# Side-chain changes in a minibinder against a BolA family transcriptional regulator

Target, a eukaryotic BolA family transcriptional regulator: MAQSFTGPQSEAISRKLGDALQPSRLQVVNESHLHAGHMGNPDGAADAETHFRVEVISEAFQGKPMVARHRMVYGLLQHELNSGVHALALKTKTPSEAGQ

Starting binder: SNNDPMPLIEIGRDPETGKLFIRYLIYDDDGNIIEEGPAFYMKTPSADLSDKDWKIFKKNYKKAEKEGKKVLKKIKKKKQ

Predicted starting complex, target first:
Amino acid sequence: MAQSFTGPQSEAISRKLGDALQPSRLQVVNESHLHAGHMGNPDGAADAETHFRVEVISEAFQGKPMVARHRMVYGLLQHELNSGVHALALKTKTPSEAGQ
Amino acid sequence: SNNDPMPLIEIGRDPETGKLFIRYLIYDDDGNIIEEGPAFYMKTPSADLSDKDWKIFKKNYKKAEKEGKKVLKKIKKKKQ
Repeated sequence: MAQSFTGPQSEAISRKLGDALQPSRLQVVNESHLHAGHMGNPDGAADAETHFRVEVISEAFQGKPMVARHRMVYGLLQHELNSGVHALALKTKTPSEAGQ
Repeated sequence: SNNDPMPLIEIGRDPETGKLFIRYLIYDDDGNIIEEGPAFYMKTPSADLSDKDWKIFKKNYKKAEKEGKKVLKKIKKKKQ
């Protein structure tokens, strides 16, 4: 819980997905430390915001196959992906799929 | 465990070329990454993807998903 840094990219991702998808659950985890020395995070800085794991549970995904859900999220976060966020690992479900 | 975990699909952008890549990731129960699949790259930079580009994205996504499922199944068998 206290390991991951939360900064402006994390805040922007959370806000944009919250506004657009109105999720019943949204978790945005900065995982840059797991990629220290890798492409996108060569220095492994403690405040790096380059790699995120994102869980989104939203009715907006109803009727959409997984690739379409990822296309939706990718489209919403283009600015972040062009301005320092290197990669997103995504879990996208409807509330029904998540047992809600 | 009553979870049937799927591999997570990571979508990233190569900072040198601007091209999107797609790969699978497998996490352990503690949240560490234990397997990273090969990256499947788009042919063009990511600024605006055409319908043709999205068809390639879909192919790469499905390839990564299929490979990740195989590796995940192998990991589950080894634990039993």

All structures are modeled, and the effects on binding are estimates from those models that have not been tested experimentally.

## W54H

The predicted interaction with the target is essentially unaffected by W54H. In the binder's first helix, W54 rests against target R71. Histidine keeps this contact and adds a hydrogen bond, which may offset its smaller ring. The starting design is retained.

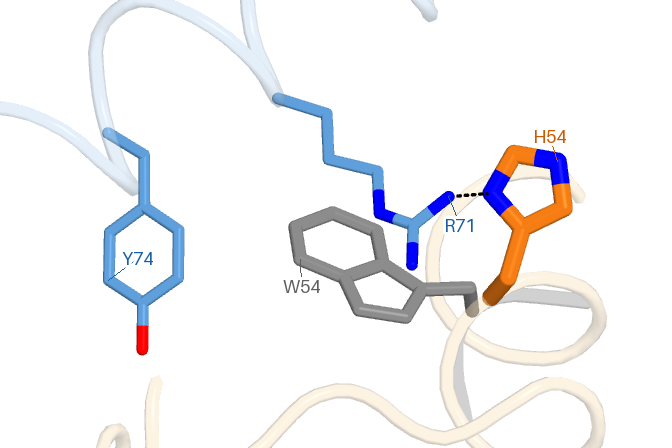
W54H beside target R71 and Y74, with the old side chain in gray, the new one in orange and target residues in blue. The close-ups each come from a single predicted structure, whose polar contacts are dashed; only those that persist from model to model count as bonds in the text.

## N32M

For N32M, computed binding is about level with the best design so far. Binder loop residue N32 only grazes target L34, whereas the nonpolar methionine settles against it. Binder D48 also gains a hydrogen bond to target Q78. Neither addition yields a clear benefit, and the change is set aside.

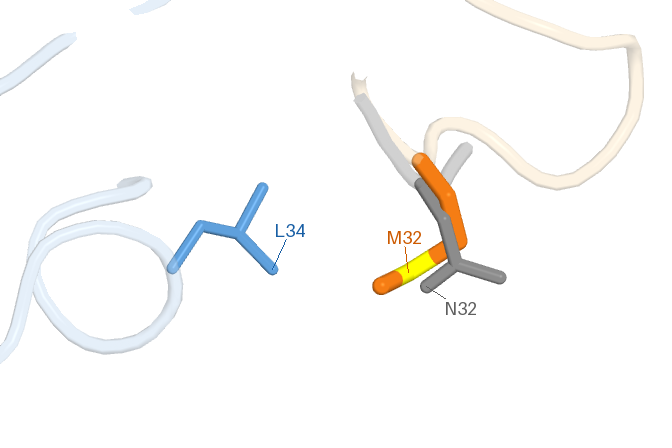
N32M with target L34.

## E10Y+R13S

Following E10Y+R13S, the complex is predicted to be less stable. Both positions lie in the binder's first strand, which pairs with a target strand. E10 contacts target A87, L88 and A89; tyrosine keeps only A87 of these, reaching instead to target H35 and H51 and hydrogen bonding to the latter. Serine preserves the backbone bonds from position 13 to target H86 but loses arginine's hydrogen bond to target N82. Either change could be responsible, and both are dropped.

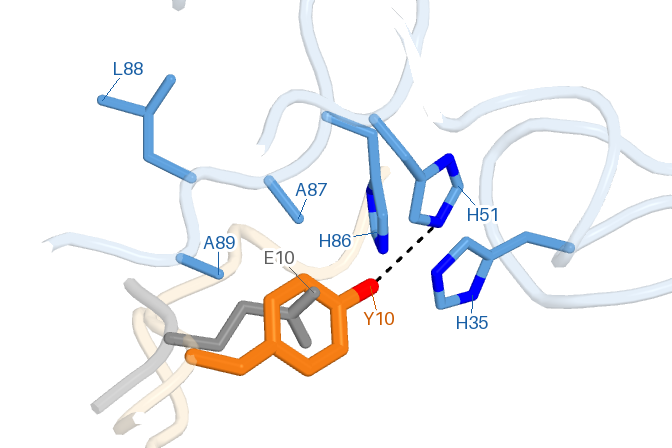
E10Y with target H35, H51, H86, A87, L88 and A89.

## Y27M

Set against the best design so far, the Y27M variant shows inferior predicted binding. Y27, in the binder's second strand, lies against target E31 and R53 and hydrogen bonds to E31. Methionine merely brushes these residues and target L34. Losing both the flat ring and its hydroxyl probably explains the decline, and tyrosine stays.

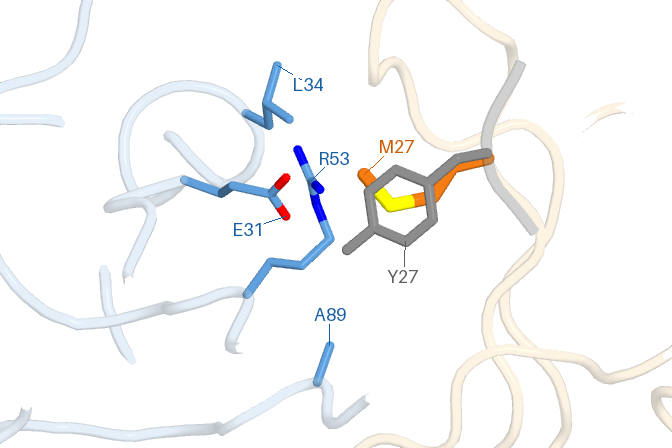
Y27M with target E31, L34, R53 and A89.

## R13Q

With R13Q, modeled binding remains much the same. Glutamine reproduces arginine's hydrogen bond to target N82, and the backbone bonds to target H86 persist. Binder I11 and S46 also make new contacts with target Y74. A positive charge thus appears dispensable at position 13, although the change is not carried forward.

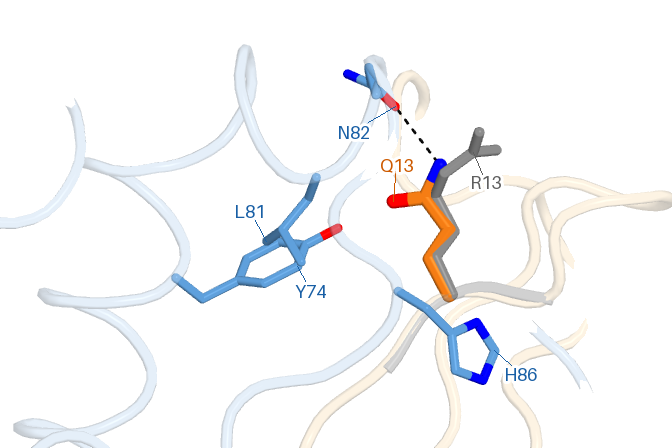
R13Q with target Y74, L81, N82 and H86.

## E10Q+R13K

The E10Q+R13K variant is predicted to bind more strongly than the best design so far. Glutamine removes a negative charge from the binder's first strand and still touches target A87 and A89, though no longer L88. Lysine maintains the bonds to target N82 and H86. A neutral residue may sit more comfortably over the two alanines, but the contacts do not explain the gain, and neither change is tested alone. Both are carried forward.

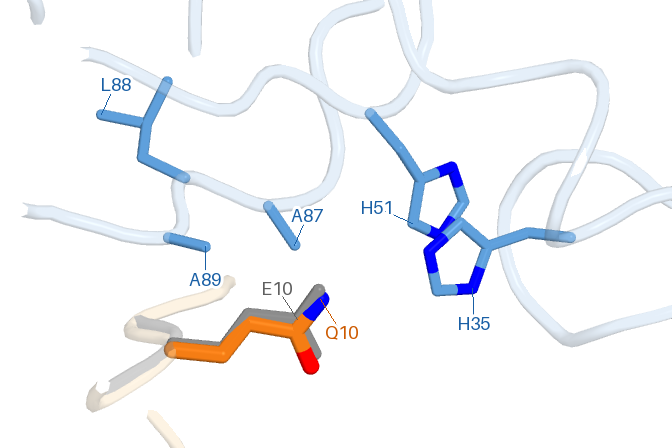
E10Q with target H35, H51, A87, L88 and A89.

## K13D

The predicted interaction suffers in the K13D variant. Aspartate keeps the backbone bonds to target H86 but hydrogen bonds to target Y74 in place of N82. Arginine, glutamine and lysine all reach N82, whereas the shorter serine and aspartate do not, suggesting that length matters here. The negative charge may also contribute. Lysine is retained.

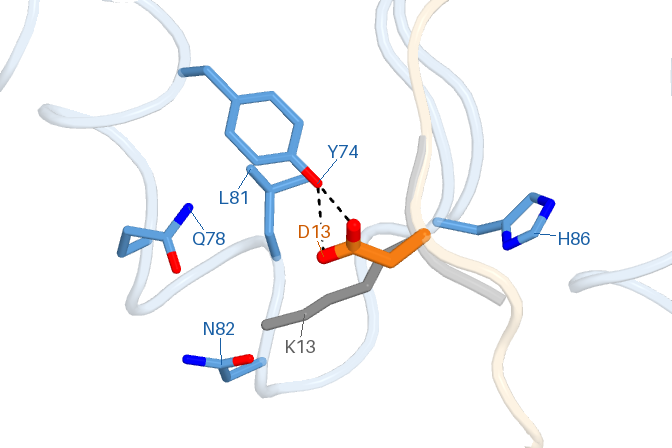
K13D with target Y74, Q78, L81, N82 and H86.

## Y61D

For Y61D, computed binding improves on the best design so far. Y61, in the binder's first helix, covers target M66, V67 and H70. Aspartate gives up M66, still touches the other two and adds a hydrogen bond to H70. Elsewhere, binder L8, L49 and F57 gain contacts with target L90, Y74 and H70, respectively. The smaller residue may let the binder seat more closely while giving the histidine a polar partner. Y61D is kept.

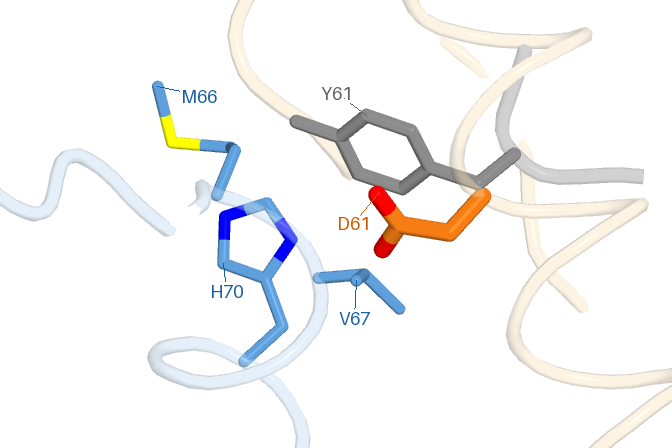
Y61D with target M66, V67 and H70.

## P7L

Following P7L, the modeled complex is more stable. Neither residue makes a lasting target contact, so the contacts offer no explanation. Position 7 lies in the binder's first strand, and proline lacks a backbone NH and suits strands poorly, so leucine may help this strand hold its pairing geometry. The change is carried forward.

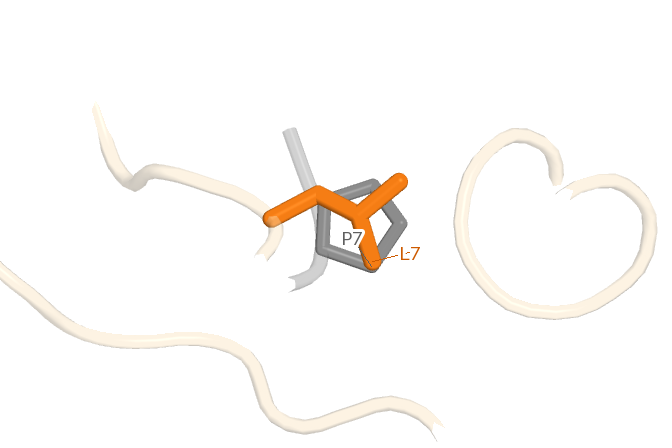
Close-up of P7L in the binder.

## F40Y

Predicted binding of the F40Y variant is hard to distinguish from that of the best design so far. This binder loop position has no consistent target contact with or without the added hydroxyl. Phenylalanine stays.

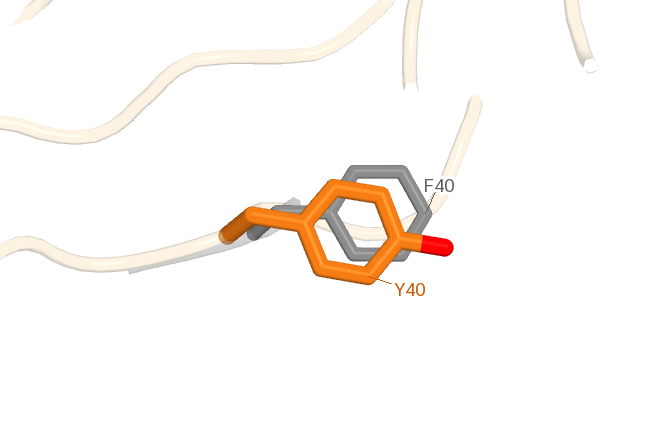
Close-up of F40Y in the binder.

## M6E

With M6E, predicted binding persists largely unchanged. M6, in the binder's first strand, lies against target K91. Glutamate keeps that contact and adds a salt bridge, whose benefit may be canceled by the cost of stripping water from the charges. The change is not adopted.

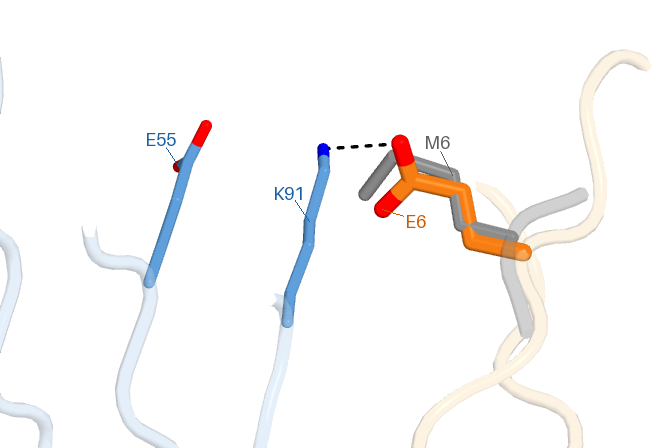
M6E with target E55 and K91.

## D29E

The D29E variant is expected to bind about as strongly as the best design so far. Lengthening this acidic binder loop residue does not bring it into stable contact with the target. Binder F21 gains a contact with target M39 to no evident effect, and aspartate stays.

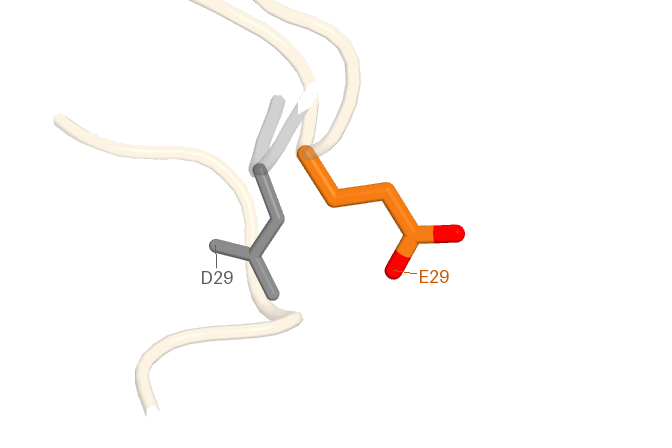
Close-up of D29E in the binder.

## E35K

The modeled interaction is little affected by E35K. This charge reversal falls in the binder's third strand, where neither residue engages the target. Binder F21 again meets target M39, and binder D48 hydrogen bonds to target Q78, but the variant is not carried forward.

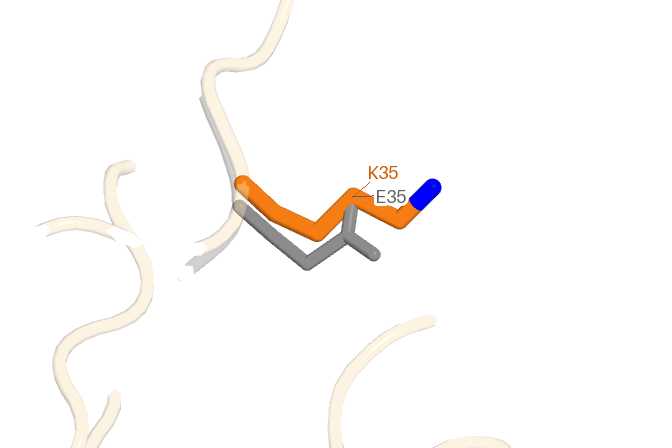
Close-up of E35K in the binder.

## Y27R

For Y27R, computed binding is weaker than in the best design so far. Binder Y27 at this stage rests against target E31, R53 and A89. Arginine replaces the hydrogen bond to E31 with a salt bridge, but loses the ring's packing and brings a positive charge close to R53. Together with Y27M, this suggests that the site prefers a neutral aromatic residue that can also hydrogen bond. Tyrosine is retained.

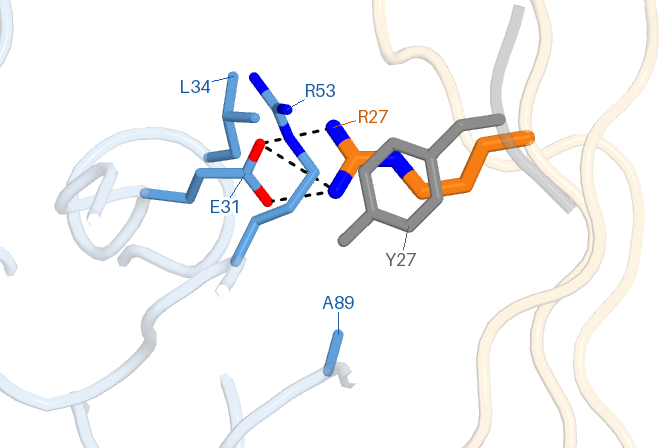
Y27R with target E31, L34, R53 and A89.

## M6E+L20I

Following M6E+L20I, the complex is predicted to be about equally stable. Binder E6 again forms its salt bridge with target K91. In the binder's second strand, isoleucine contacts target Y74 just as leucine does. Since M6E alone is neutral, L20I appears to be tolerated too. Neither is kept.

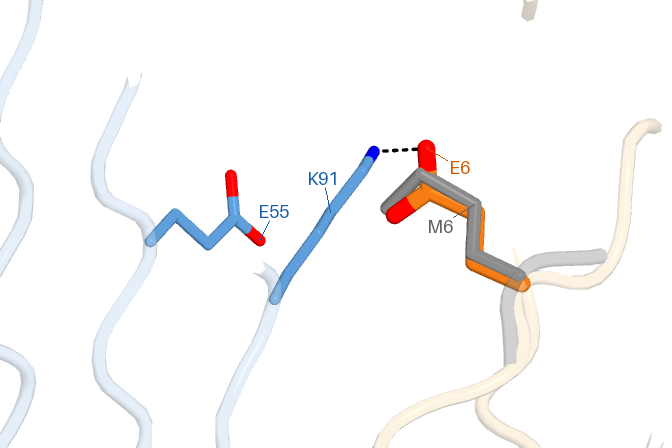
M6E with target E55 and K91.

## K43A

Compared with the best design so far, the K43A variant has similar predicted binding. Neither lysine nor alanine at this binder loop position makes sustained contact with the target, so the long charged side chain seems to contribute little. The change is set aside.

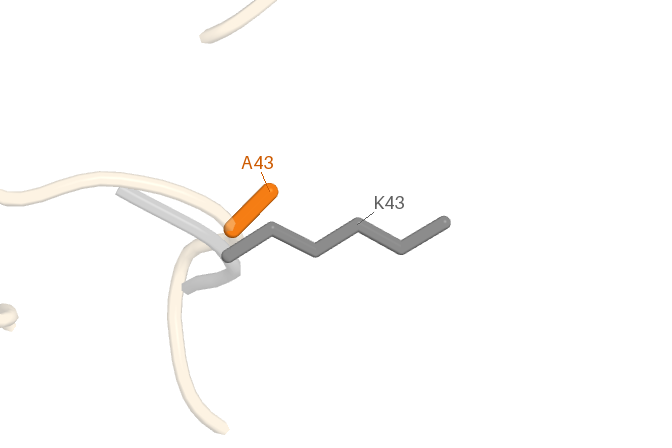
Close-up of K43A in the binder.

## I11L+E65I

With I11L+E65I, modeled binding stays at about the same level. In the binder's first strand, leucine preserves the backbone hydrogen bond to target L88 and adds contact with target L90. In the binder's first helix, E65 touches target M66 and hydrogen bonds to the backbone of V67; isoleucine loses that bond while contacting M66 and H70. Binder F57 also loses touch with target V67. Gains and losses may balance, and neither change is adopted.

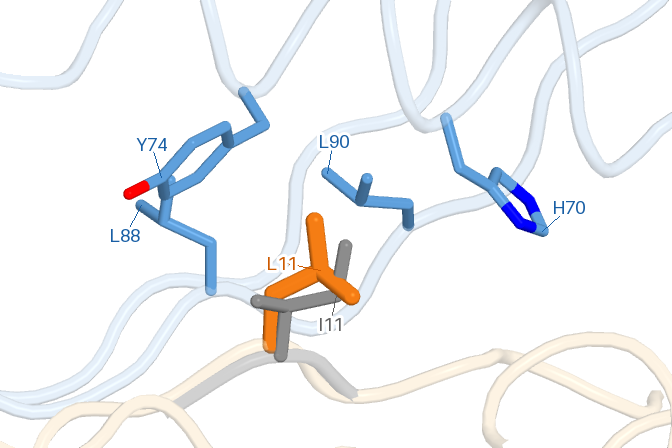
I11L with target H70, Y74, L88 and L90.

## F57V

The F57V variant is predicted to bind far more weakly than the best design so far. From the binder's first helix, the F57 ring spans target V67, H70 and R71, whereas valine holds contact with none of them. Binder I11 gains contacts with target H70 and Y74, and binder D51 forms a salt bridge with target R71, but these do not compensate. The ring probably anchors the two helices together, and it is retained.

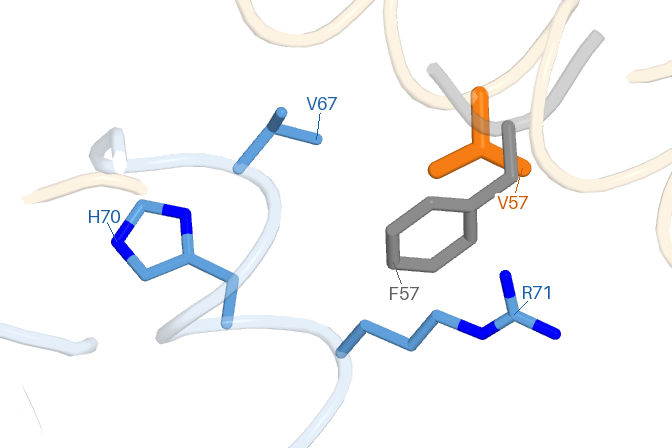
F57V with target V67, H70 and R71.

## I33M

The predicted interaction is essentially unaffected by I33M. Binder loop residue I33 by now only skims target E31 and H35, and methionine makes no lasting contact. Binder I11 gains target Y74 while binder Y27 loses target A89. The position appears peripheral, and isoleucine stays.

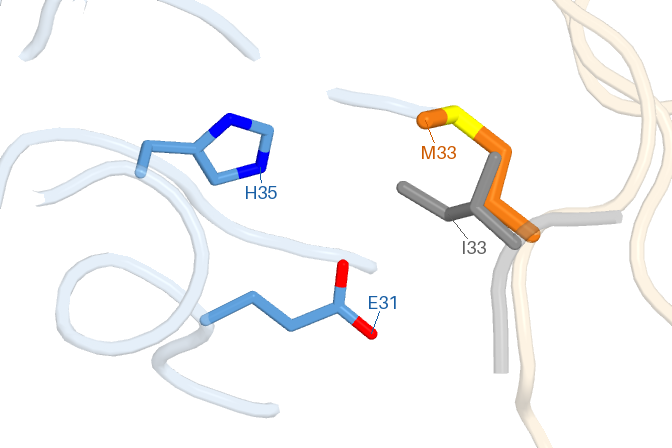
I33M with target E31 and H35.

## Final design and target preferences

The best design overall carries P7L+E10Q+R13K+Y61D. Its interface is modeled with confidence, and its predicted binding is far better than that of the starting design.

Final binder: SNNDPMLLIQIGKDPETGKLFIRYLIYDDDGNIIEEGPAFYMKTPSADLSDKDWKIFKKNDKKAEKEGKKVLKKIKKKKQ

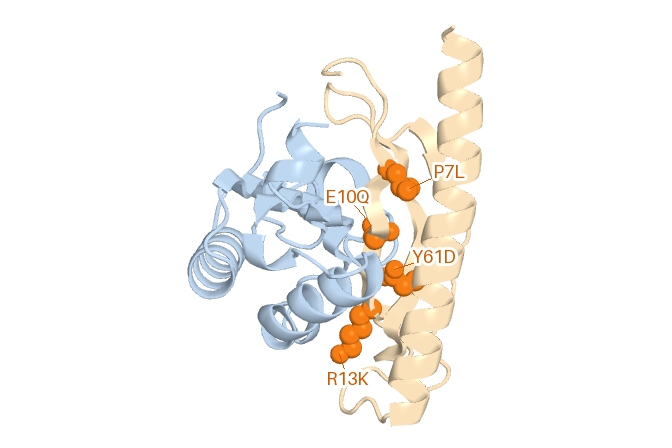
The final complex, with the target in pale blue, the binder in pale orange and side chains that differ from the start as orange spheres.

The predictions favor a binder that pairs a strand with the target's sheet and covers the neighboring helix. Binder positions 9, 11 and 13 make the backbone bonds to target L90, L88 and H86, while binder L8 contacts target R53, A89, L90 and K91. Along this strand, the models prefer leucine to proline at position 7 and a long polar residue at 13 that reaches target N82. Glutamine at 10 is favored together with lysine at 13, with their separate contributions unknown.

Against the target helix, the predictions favor a large aromatic residue at binder position 57 over target V67, H70 and R71, and a small hydrogen-bond acceptor at 61 for H70. Binder L20, L49 and W54 surround target Y74, with isoleucine tolerated at 20 and, in the starting design, histidine at 54. On the sheet, tyrosine at binder position 27 best suits the oppositely charged target pair E31 and R53.

The models argue against shrinking binder F57, replacing the ring at 27 with a flexible or positively charged chain, and placing aspartate at 13. A salt bridge to target K91 and the changes tried at peripheral binder positions 29, 32, 33, 35, 40 and 43 bring little predicted benefit.